A nanobody against an ECF sigma factor, mutation by mutation

The starting design was a 125-residue nanobody lying across the helices of an RNA polymerase sigma-70 factor of the ECF subfamily, from Bacteroidota. All structures and effects on binding described here were computed rather than measured.

Target sequence: MILTLPRTFQFQEATLPGEAQLIAEAKRNPARFEVLYNRHYETIFNYLYRRTSDEDLAADLTSQTFLKAMLNLGRYEYRGIPFLAWLYRIAGNEIKKHYRKSGQAQVFSLEVSSLAKWLPDEETADTEEKLQQLAGYLERLAEDEVLILQLRFFEEKSFQEIAYIMDIGESAAKMRVYRTLTKLKRFFER

Starting nanobody: EVQLVESGGGLVQPGGSLRLSCAASGFTGGPIIIAWFRQAPGKEREGVSGILTSSGSTYYADSVKGRFTISSDNAKNTVYLQMNSLRPEDTAVYYCARFNFPFPGGRPPKIISYWGKGTLVTVSS

This is the structural model for those sequences.
Amino acid sequence: MILTLPRTFQFQEATLPGEAQLIAEAKRNPARFEVLYNRHYETIFNYLYRRTSDEDLAADLTSQTFLKAMLNLGRYEYRGIPFLAWLYRIAGNEIKKHYRKSGQAQVFSLEVSSLAKWLPDEETADTEEKLQQLAGYLERLAEDEVLILQLRFFEEKSFQEIAYIMDIGESAAKMRVYRTLTKLKRFFER
Amino acid sequence: EVQLVESGGGLVQPGGSLRLSCAASGFTGGPIIIAWFRQAPGKEREGVSGILTSSGSTYYADSVKGRFTISSDNAKNTVYLQMNSLRPEDTAVYYCARFNFPFPGGRPPKIISYWGKGTLVTVSS
């Protein structure tokens, strides 16, 4: 079984075109923040839904994320990290606070067919049986292991962005992705 | 008709207290955010505090944590900002804003924001 990583682990664009102007406008006039909300709402909701498997909770955490982003927009000035990554970090902090208070474990909901292309050669990749097997292996991973796969492959974040979002070193982010992929490969070898 | 009306501003000495009110009318149900922003002369408008009325979750800017408290009275459709230990740098026009965030369910409609006209708070000796 041969495990290969696609070249898509490369650095991604720091910001979307025109977004710096939208942010500057929203800093001067908070009513303009709704443009940033409308641009990113669905992405943040989907991220939180993938981490909670609960529409009502994802909606609530999305609202809390954007409330905090609006109130702290003047403090966003970090260079080299796109605005969306800043939103992901806020969202990650809100979801951590929620689960810390509730004592419950996170329940991830990931489309496992998105992972199949980087796993070992599969005769009928994406068959219902192979997808169920992969989903079962994902359930055996630790929460941080599932999260880093989500950020890398479902949210398509660079290692620098993942490091920022998870508050870890960039080398640690890269190593954790590789270790988690190796762990999944070992499950298939059984 | 949707309206937001701020009240409670005024002149107060350093160390004093004021309570701002944001009364909302013409809104219908669903989760909403009520937030307070302020703008000092010559400065950009900045966020102060906010509350998500469905869960009661609150947020405060670092500059006001421990001094300001946001609360809601959902029966009166009113949000309050209790401002204690006021400082000269708190001098600003304070604006109330409401954001109707849609419930997700595969339908992400545009957010609608509503703003009040503002109430002046002056903290001066």

Numbering runs sequentially along each chain and follows no antibody scheme. CDR3 covered a broad stretch, with F101 against target Y37, S63 and F66, P108 against target Y41, and I111 beside target E34, Y37 and N38. I33 of CDR1 and L52, S57 and Y59 of CDR2 lay along the target helix carrying S63, Q64 and L67. From the framework, F37, R45 and W115 gathered around target P30, while D62 formed a salt bridge with target R75. Each mutant was compared with the best design up to that point, called the parent sequence.

The first mutation, P109→T in CDR3, was predicted to leave binding about the same. The proline had made no stable contact, and the threonine formed a backbone hydrogen bond to target Y37. That bond brought no evident benefit, and the mutation was not kept.

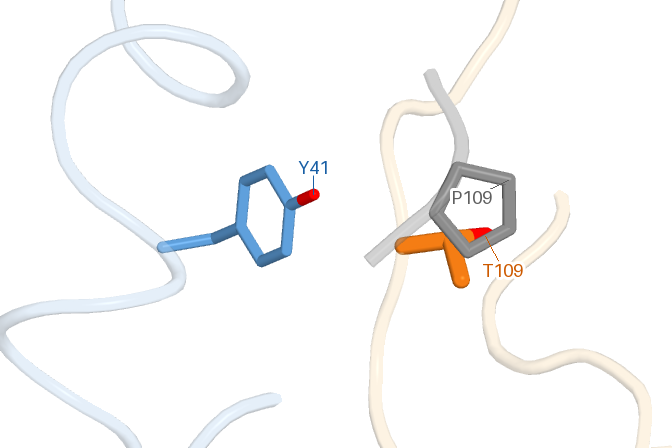
P109→T near target Y41, with the old side chain gray, the new one orange and the target blue. These views use one predicted model apiece and draw its polar contacts as dashes; a bond that most other predictions lack is treated as absent in the text.

S54→T in CDR2 also came out level in the prediction. The serine had only grazed target D60, and the threonine found no lasting partner, although binder P102 settled against target Y37. The parent sequence stayed as it was.

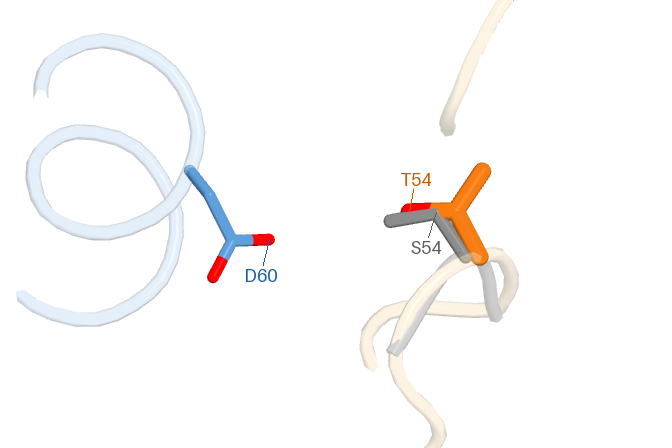
S54→T beside target D60.

Combining S57→R in CDR2 with P102→D and P104→V in CDR3 had no clear computed effect. The arginine stayed against target Q64 and added a salt bridge to target D60. However, V104 lost the proline's packing on target F45 and A59, and D102 lost a faint touch on target Y37. Gains and losses may have cancelled, and none of the mutations was retained.

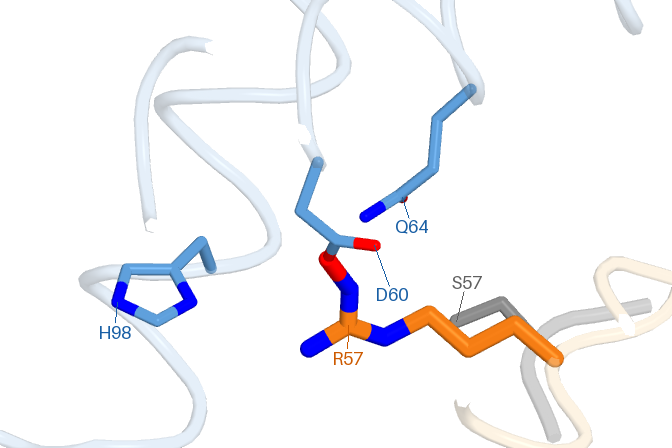
S57→R with target D60, Q64 and H98.

The mutant carrying G50→T and L52→V in CDR2 and G105→S in CDR3 was strongly disfavored by the calculation. In the parent sequence, L52 had rested on target S63, G50 had skimmed target L67 and L71, and G105 had skimmed target E55. The mutant could not be placed reliably, so its contacts were unknown. Replacing either glycine may have cost space or backbone freedom.

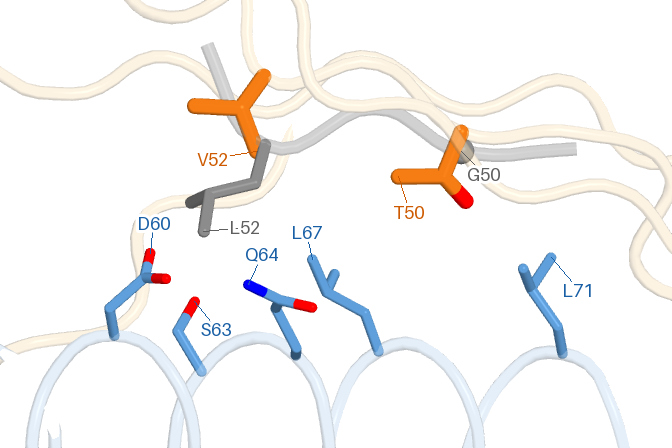
L52→V and G50→T with target D60, S63, Q64, L67 and L71.

S55→A in CDR2, with P108→A and I112→P in CDR3, was predicted to weaken binding. Alanine hardly reached the ring of target Y41, where P108 had packed. Position 55 lost its light contacts with target D60 and Q64, as did position 112 with target E34. Removing one proline and adding another could also have changed the loop's preferred shape.

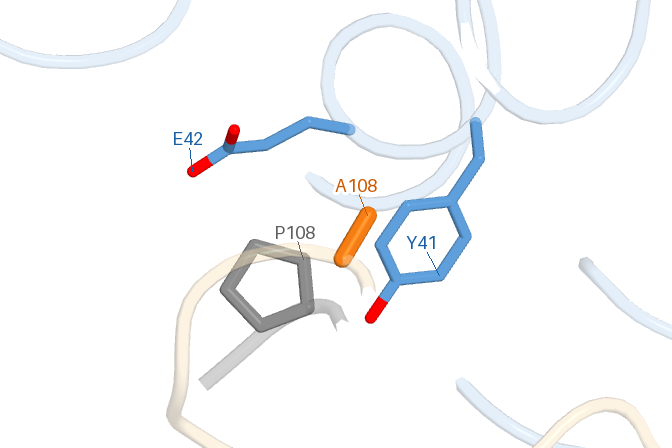
P108→A beside target Y41 and E42.

P31→R in CDR1, with P109→S and I111→M in CDR3, was computed to be favorable, and this mutant became the parent sequence. Where the proline had no stable partner, R31 lay against target A59 and D60 and paired its positive charge with the latter. The longer, flexible M111 kept the isoleucine's contacts and also reached target F33, while binder P108 gained target F45. S109 made a backbone hydrogen bond to target Y37, but threonine had done so without benefit, making R31 and M111 the likelier contributors.

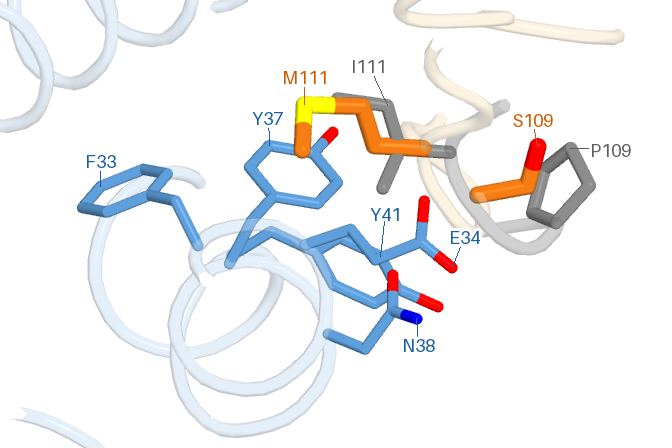
I111→M and P109→S with target F33, E34, Y37, N38 and Y41.

Next, I33→Y in CDR1 with P108→L and I112→K in CDR3 came out behind in the prediction. The tyrosine kept target L67, added target S63 and Q64, and hydrogen-bonded to the latter's backbone. But L108 left target Y41 and F45, and position 112 remained unengaged. Binder L52 also lost target S63, and binder S109 and S113 lost their hydrogen bonds to target Y37 and E34. These losses may have outweighed anything the larger ring offered.

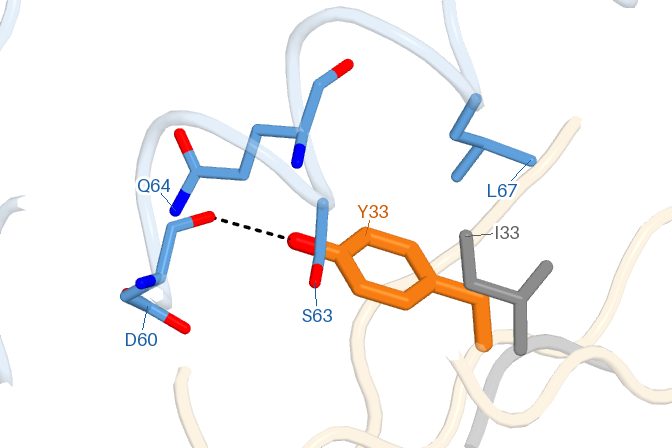
I33→Y with target D60, S63, Q64 and L67.

The single CDR3 mutation F101→I was predicted to strengthen binding and was carried forward. Isoleucine held on to target Y37 and S63 but gave up target F66, while binder M111 gained target M70. Here the credit belonged to one mutation. The smaller, branched side chain perhaps let the neighboring part of the loop sit more closely.

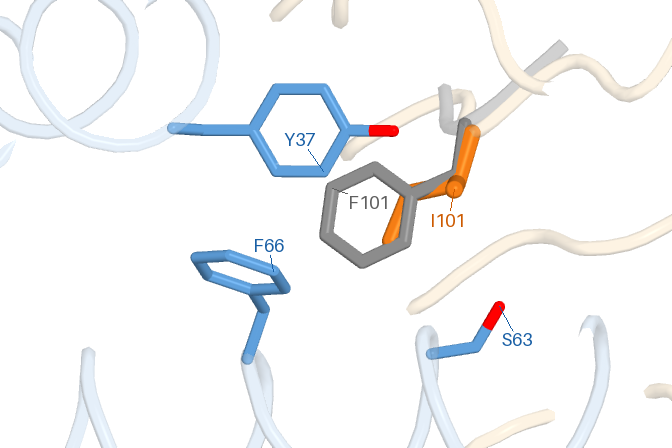
F101→I among target Y37, S63 and F66.

For R31→I in CDR1 with F103→R and K110→R in CDR3, the predicted effect was neutral, and the parent sequence stood. I31 lay against target A59 and S63, without the salt bridge to target D60. R103 gave up target F45 and T62 but formed a salt bridge with target D56, so one charge pair may have replaced another on the same acidic patch. R110 met target N38 as the lysine had, and binder Y59 switched its hydrogen bonding from target N72 to Q64 and E94.

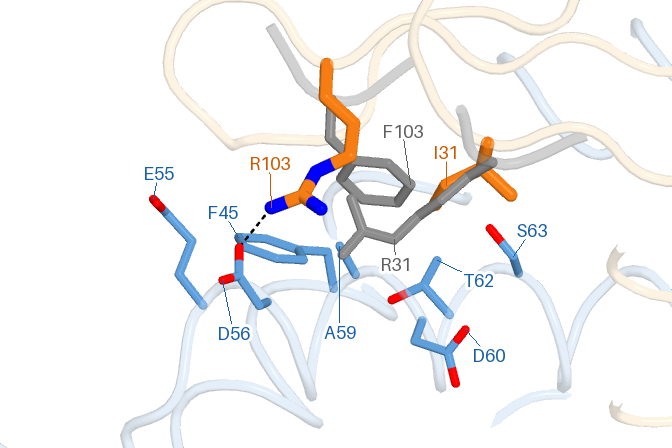
F103→R and R31→I with target residues including F45, D56, A59 and D60.

The calculation disfavored S57→R in CDR2 combined with F99→L and P108→D in CDR3. Positions 57 and 99 kept their respective partners, target Q64 and M70, and this time the arginine made no salt bridge. D108 lost target Y41 and F45, although binder P104 moved onto them, and binder S109 lost its bond to target Y37. A carboxylate was plausibly a poor match for that aromatic surface.

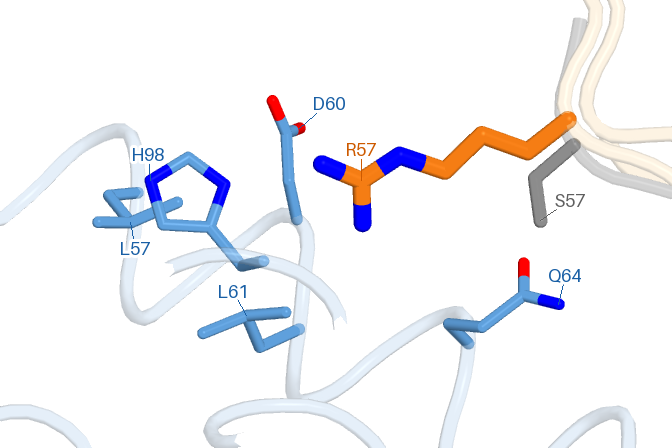
S57→R with target L57, D60, L61, Q64 and H98.

R31→L in CDR1, with P108→W and S113→H in CDR3, had a negative predicted effect. Leucine still touched target A59 but could supply neither the salt bridge to target D60 nor the hydrogen bond to the backbone of target D56. Tryptophan, for all its size, found no stable contact. H113 kept a hydrogen bond to target E34 and added packing there and on target A31, apparently too little to compensate.

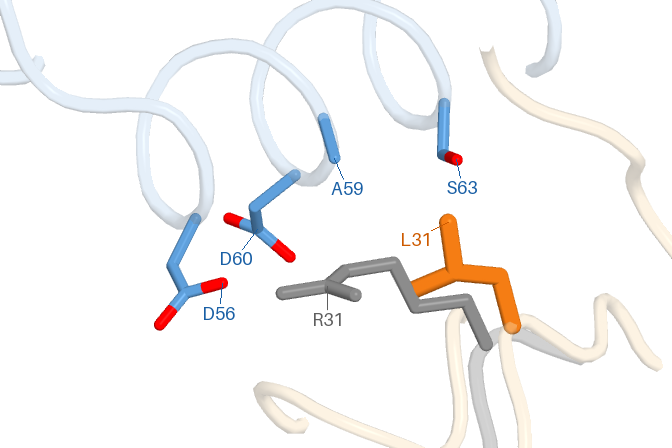
R31→L near target D56, A59, D60 and S63.

G50→L and S54→F in CDR2, with I101→V in CDR3, came out far behind in the prediction. L50 packed against target L67, while F54 merely brushed target D60. The shorter V101 lost target Y37 and scarcely reached target S63, and binder R31 lost target D56 and A59. The valine may have been too small, but both mutants that replaced G50 had fared very poorly, suggesting little room there for a side chain.

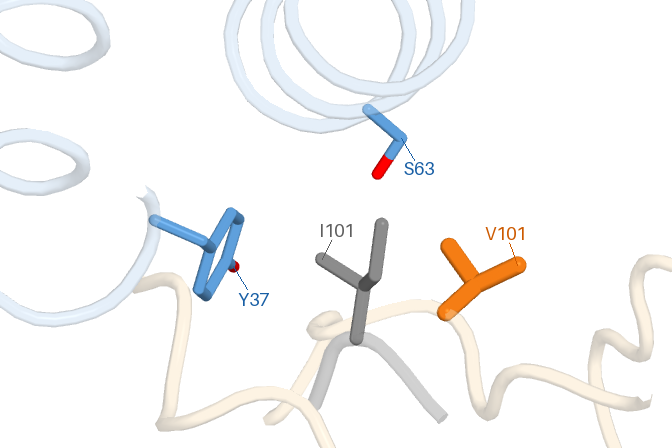
I101→V with target Y37 and S63.

Tested alone, L52→V in CDR2 made no appreciable difference to predicted binding and was not adopted. Valine kept target S63 and added target Q64. Although the parent sequence had since changed, this tolerance pointed toward the glycine replacements as the source of the large setback when L52→V first appeared.

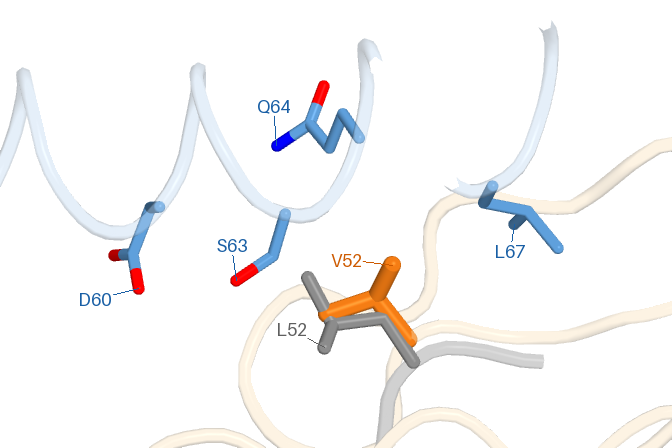
L52→V with target D60, S63, Q64 and L67.

The calculation was similarly indifferent to S57→N in CDR2. Asparagine made only glancing contact with target Q64, where serine had packed, suggesting that this packing counted for little. Serine stayed.

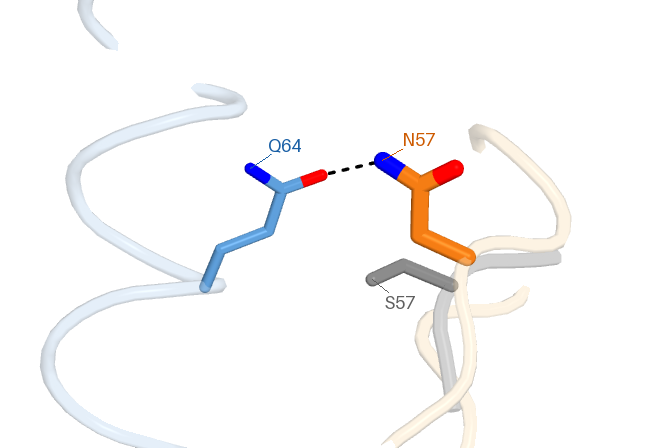
S57→N beside target Q64.

Three CDR3 mutations, I101→M, G106→S and P108→H, together tied with the parent sequence in the prediction and were set aside. Methionine kept target Y37 but not S63, and neither S106 nor H108 held a contact. Binder P102 picked up packing and a backbone hydrogen bond with target Y37, and binder P104 reached target Y41. This rearrangement may explain why losing P108 was tolerated here.

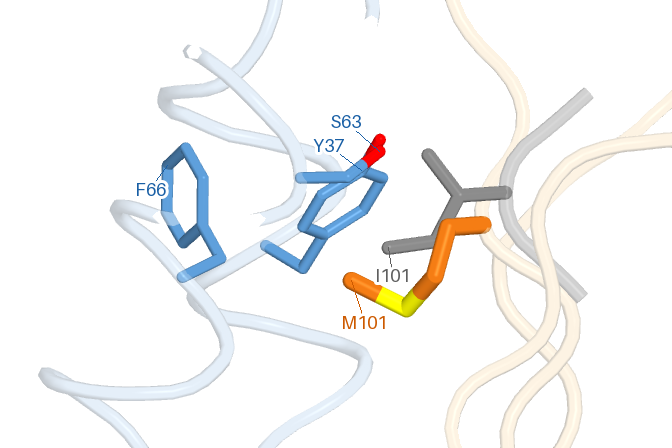
I101→M among target Y37, S63 and F66.

I33→L in CDR1, with I51→W and S55→G in CDR2, was computed to be highly unfavorable. L33 stayed on target L67 and exchanged target M70 for S63. W51, like the isoleucine, only grazed target L67, and G55 lost a slight touch on target Q64. These modest shifts did not explain so large an effect. The bulky tryptophan might have strained the nanobody itself.

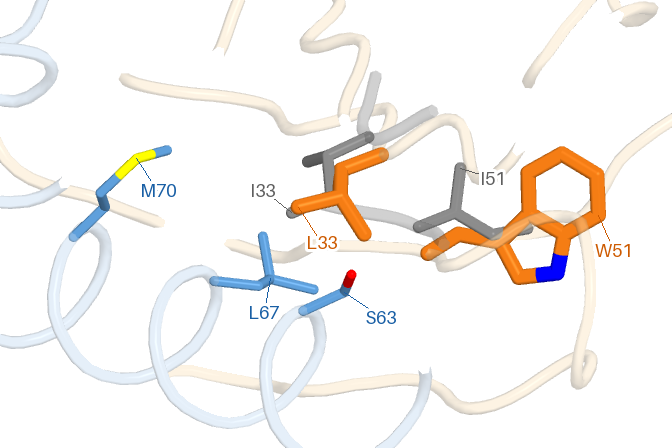
I33→L and I51→W with target S63, L67 and M70.

L52→I in CDR2, with F103→M and G105→N in CDR3, was favored by the calculation and gave the new parent sequence. I52 covered target Q64 as well as S63, M103 kept target A59 but released F45 and T62, and N105 lightly touched target E55. Elsewhere, binder S55 gained a hydrogen bond to target D60, and binder R107 a salt bridge to target E55. Since valine at 52 had made the same contacts as isoleucine without benefit, these polar pairs may have mattered more, though no single mutation could be credited.

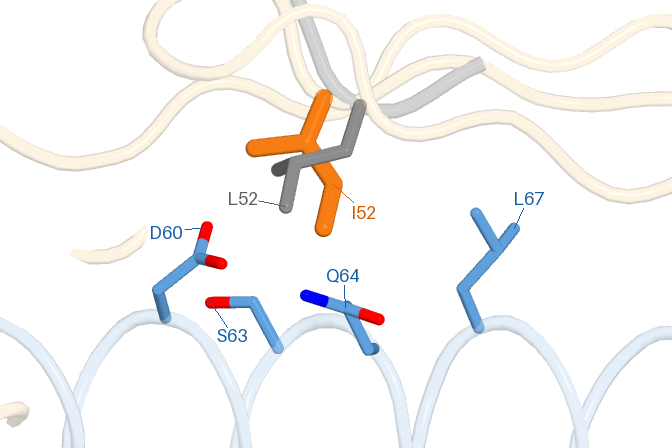
L52→I with target D60, S63, Q64 and L67.

R31→L in CDR1, with R107→K and K110→L in CDR3, was predicted to weaken binding. L31 again kept target A59 while losing target D56 and D60. K107 stayed on target F45 but, despite its charge, reproduced neither the arginine's salt bridge to target E55 nor its hydrogen bond to target N46. L110 preserved the packing on target N38 and Y41, so the lost arginine interactions were the likelier cause.

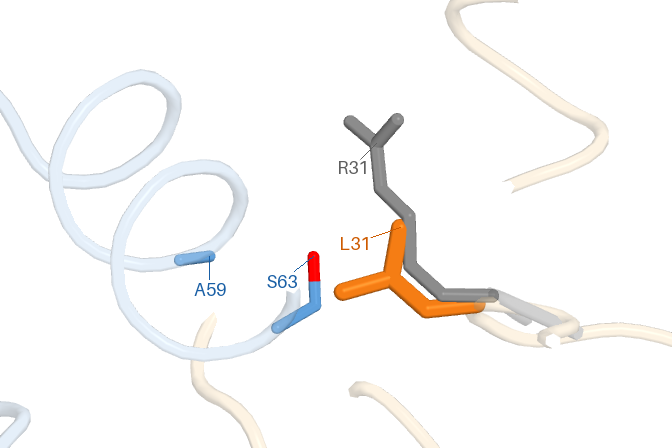
R31→L near target A59 and S63, with the old binder laid onto the new pose.

The best design overall carried P31→R, L52→I, F101→I, F103→M, G105→N, P109→S and I111→M. It came out far ahead of the starting design in the prediction, with a confidently modelled interface.

Final nanobody: EVQLVESGGGLVQPGGSLRLSCAASGFTGGRIIIAWFRQAPGKEREGVSGIITSSGSTYYADSVKGRFTISSDNAKNTVYLQMNSLRPEDTAVYYCARFNIPMPNGRPSKMISYWGKGTLVTVSS

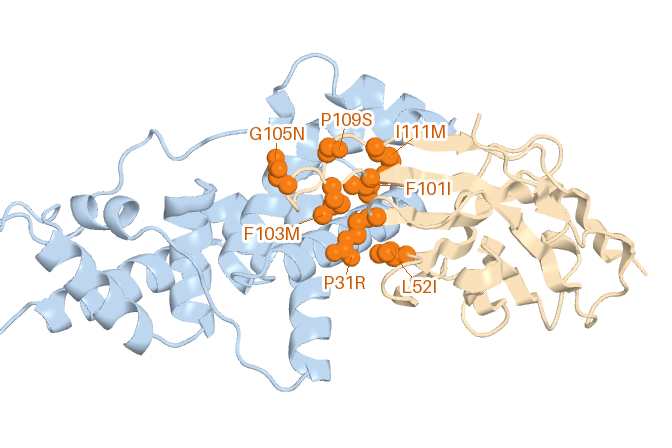
The final complex, with the target pale blue, the binder pale orange and the side chains that differ from the start as orange spheres.

Against this target, the predictions favored a binder with well-fitted aliphatic side chains in the middle of the interface. Isoleucine at 101 suited target Y37 better than phenylalanine did, and methionine at 111, introduced with other mutations, packed alongside it. Proline was the safest choice at 108, against target Y41 and F45, since every mutant replacing it fell behind except one in which other loop prolines made new contacts. Binder I33, F37, Y59 and F99 covered the target's L67, M70 and L71 patch, and W115 stayed on target P30 and A31.

At the target's acidic stretch of E55, D56 and D60, the predictions favored arginine at binder positions 31 and 107, where it offered reach, charge and hydrogen bonding together. Conservative changes at binder positions 52, 54 and 57 made little difference alone. The changes to avoid, with the caveat that each was seen only in combination, were adding a side chain at G50, putting tryptophan at 51, replacing I33 or I112, shrinking 101 to valine, and removing a salt bridge to the acidic stretch without supplying another.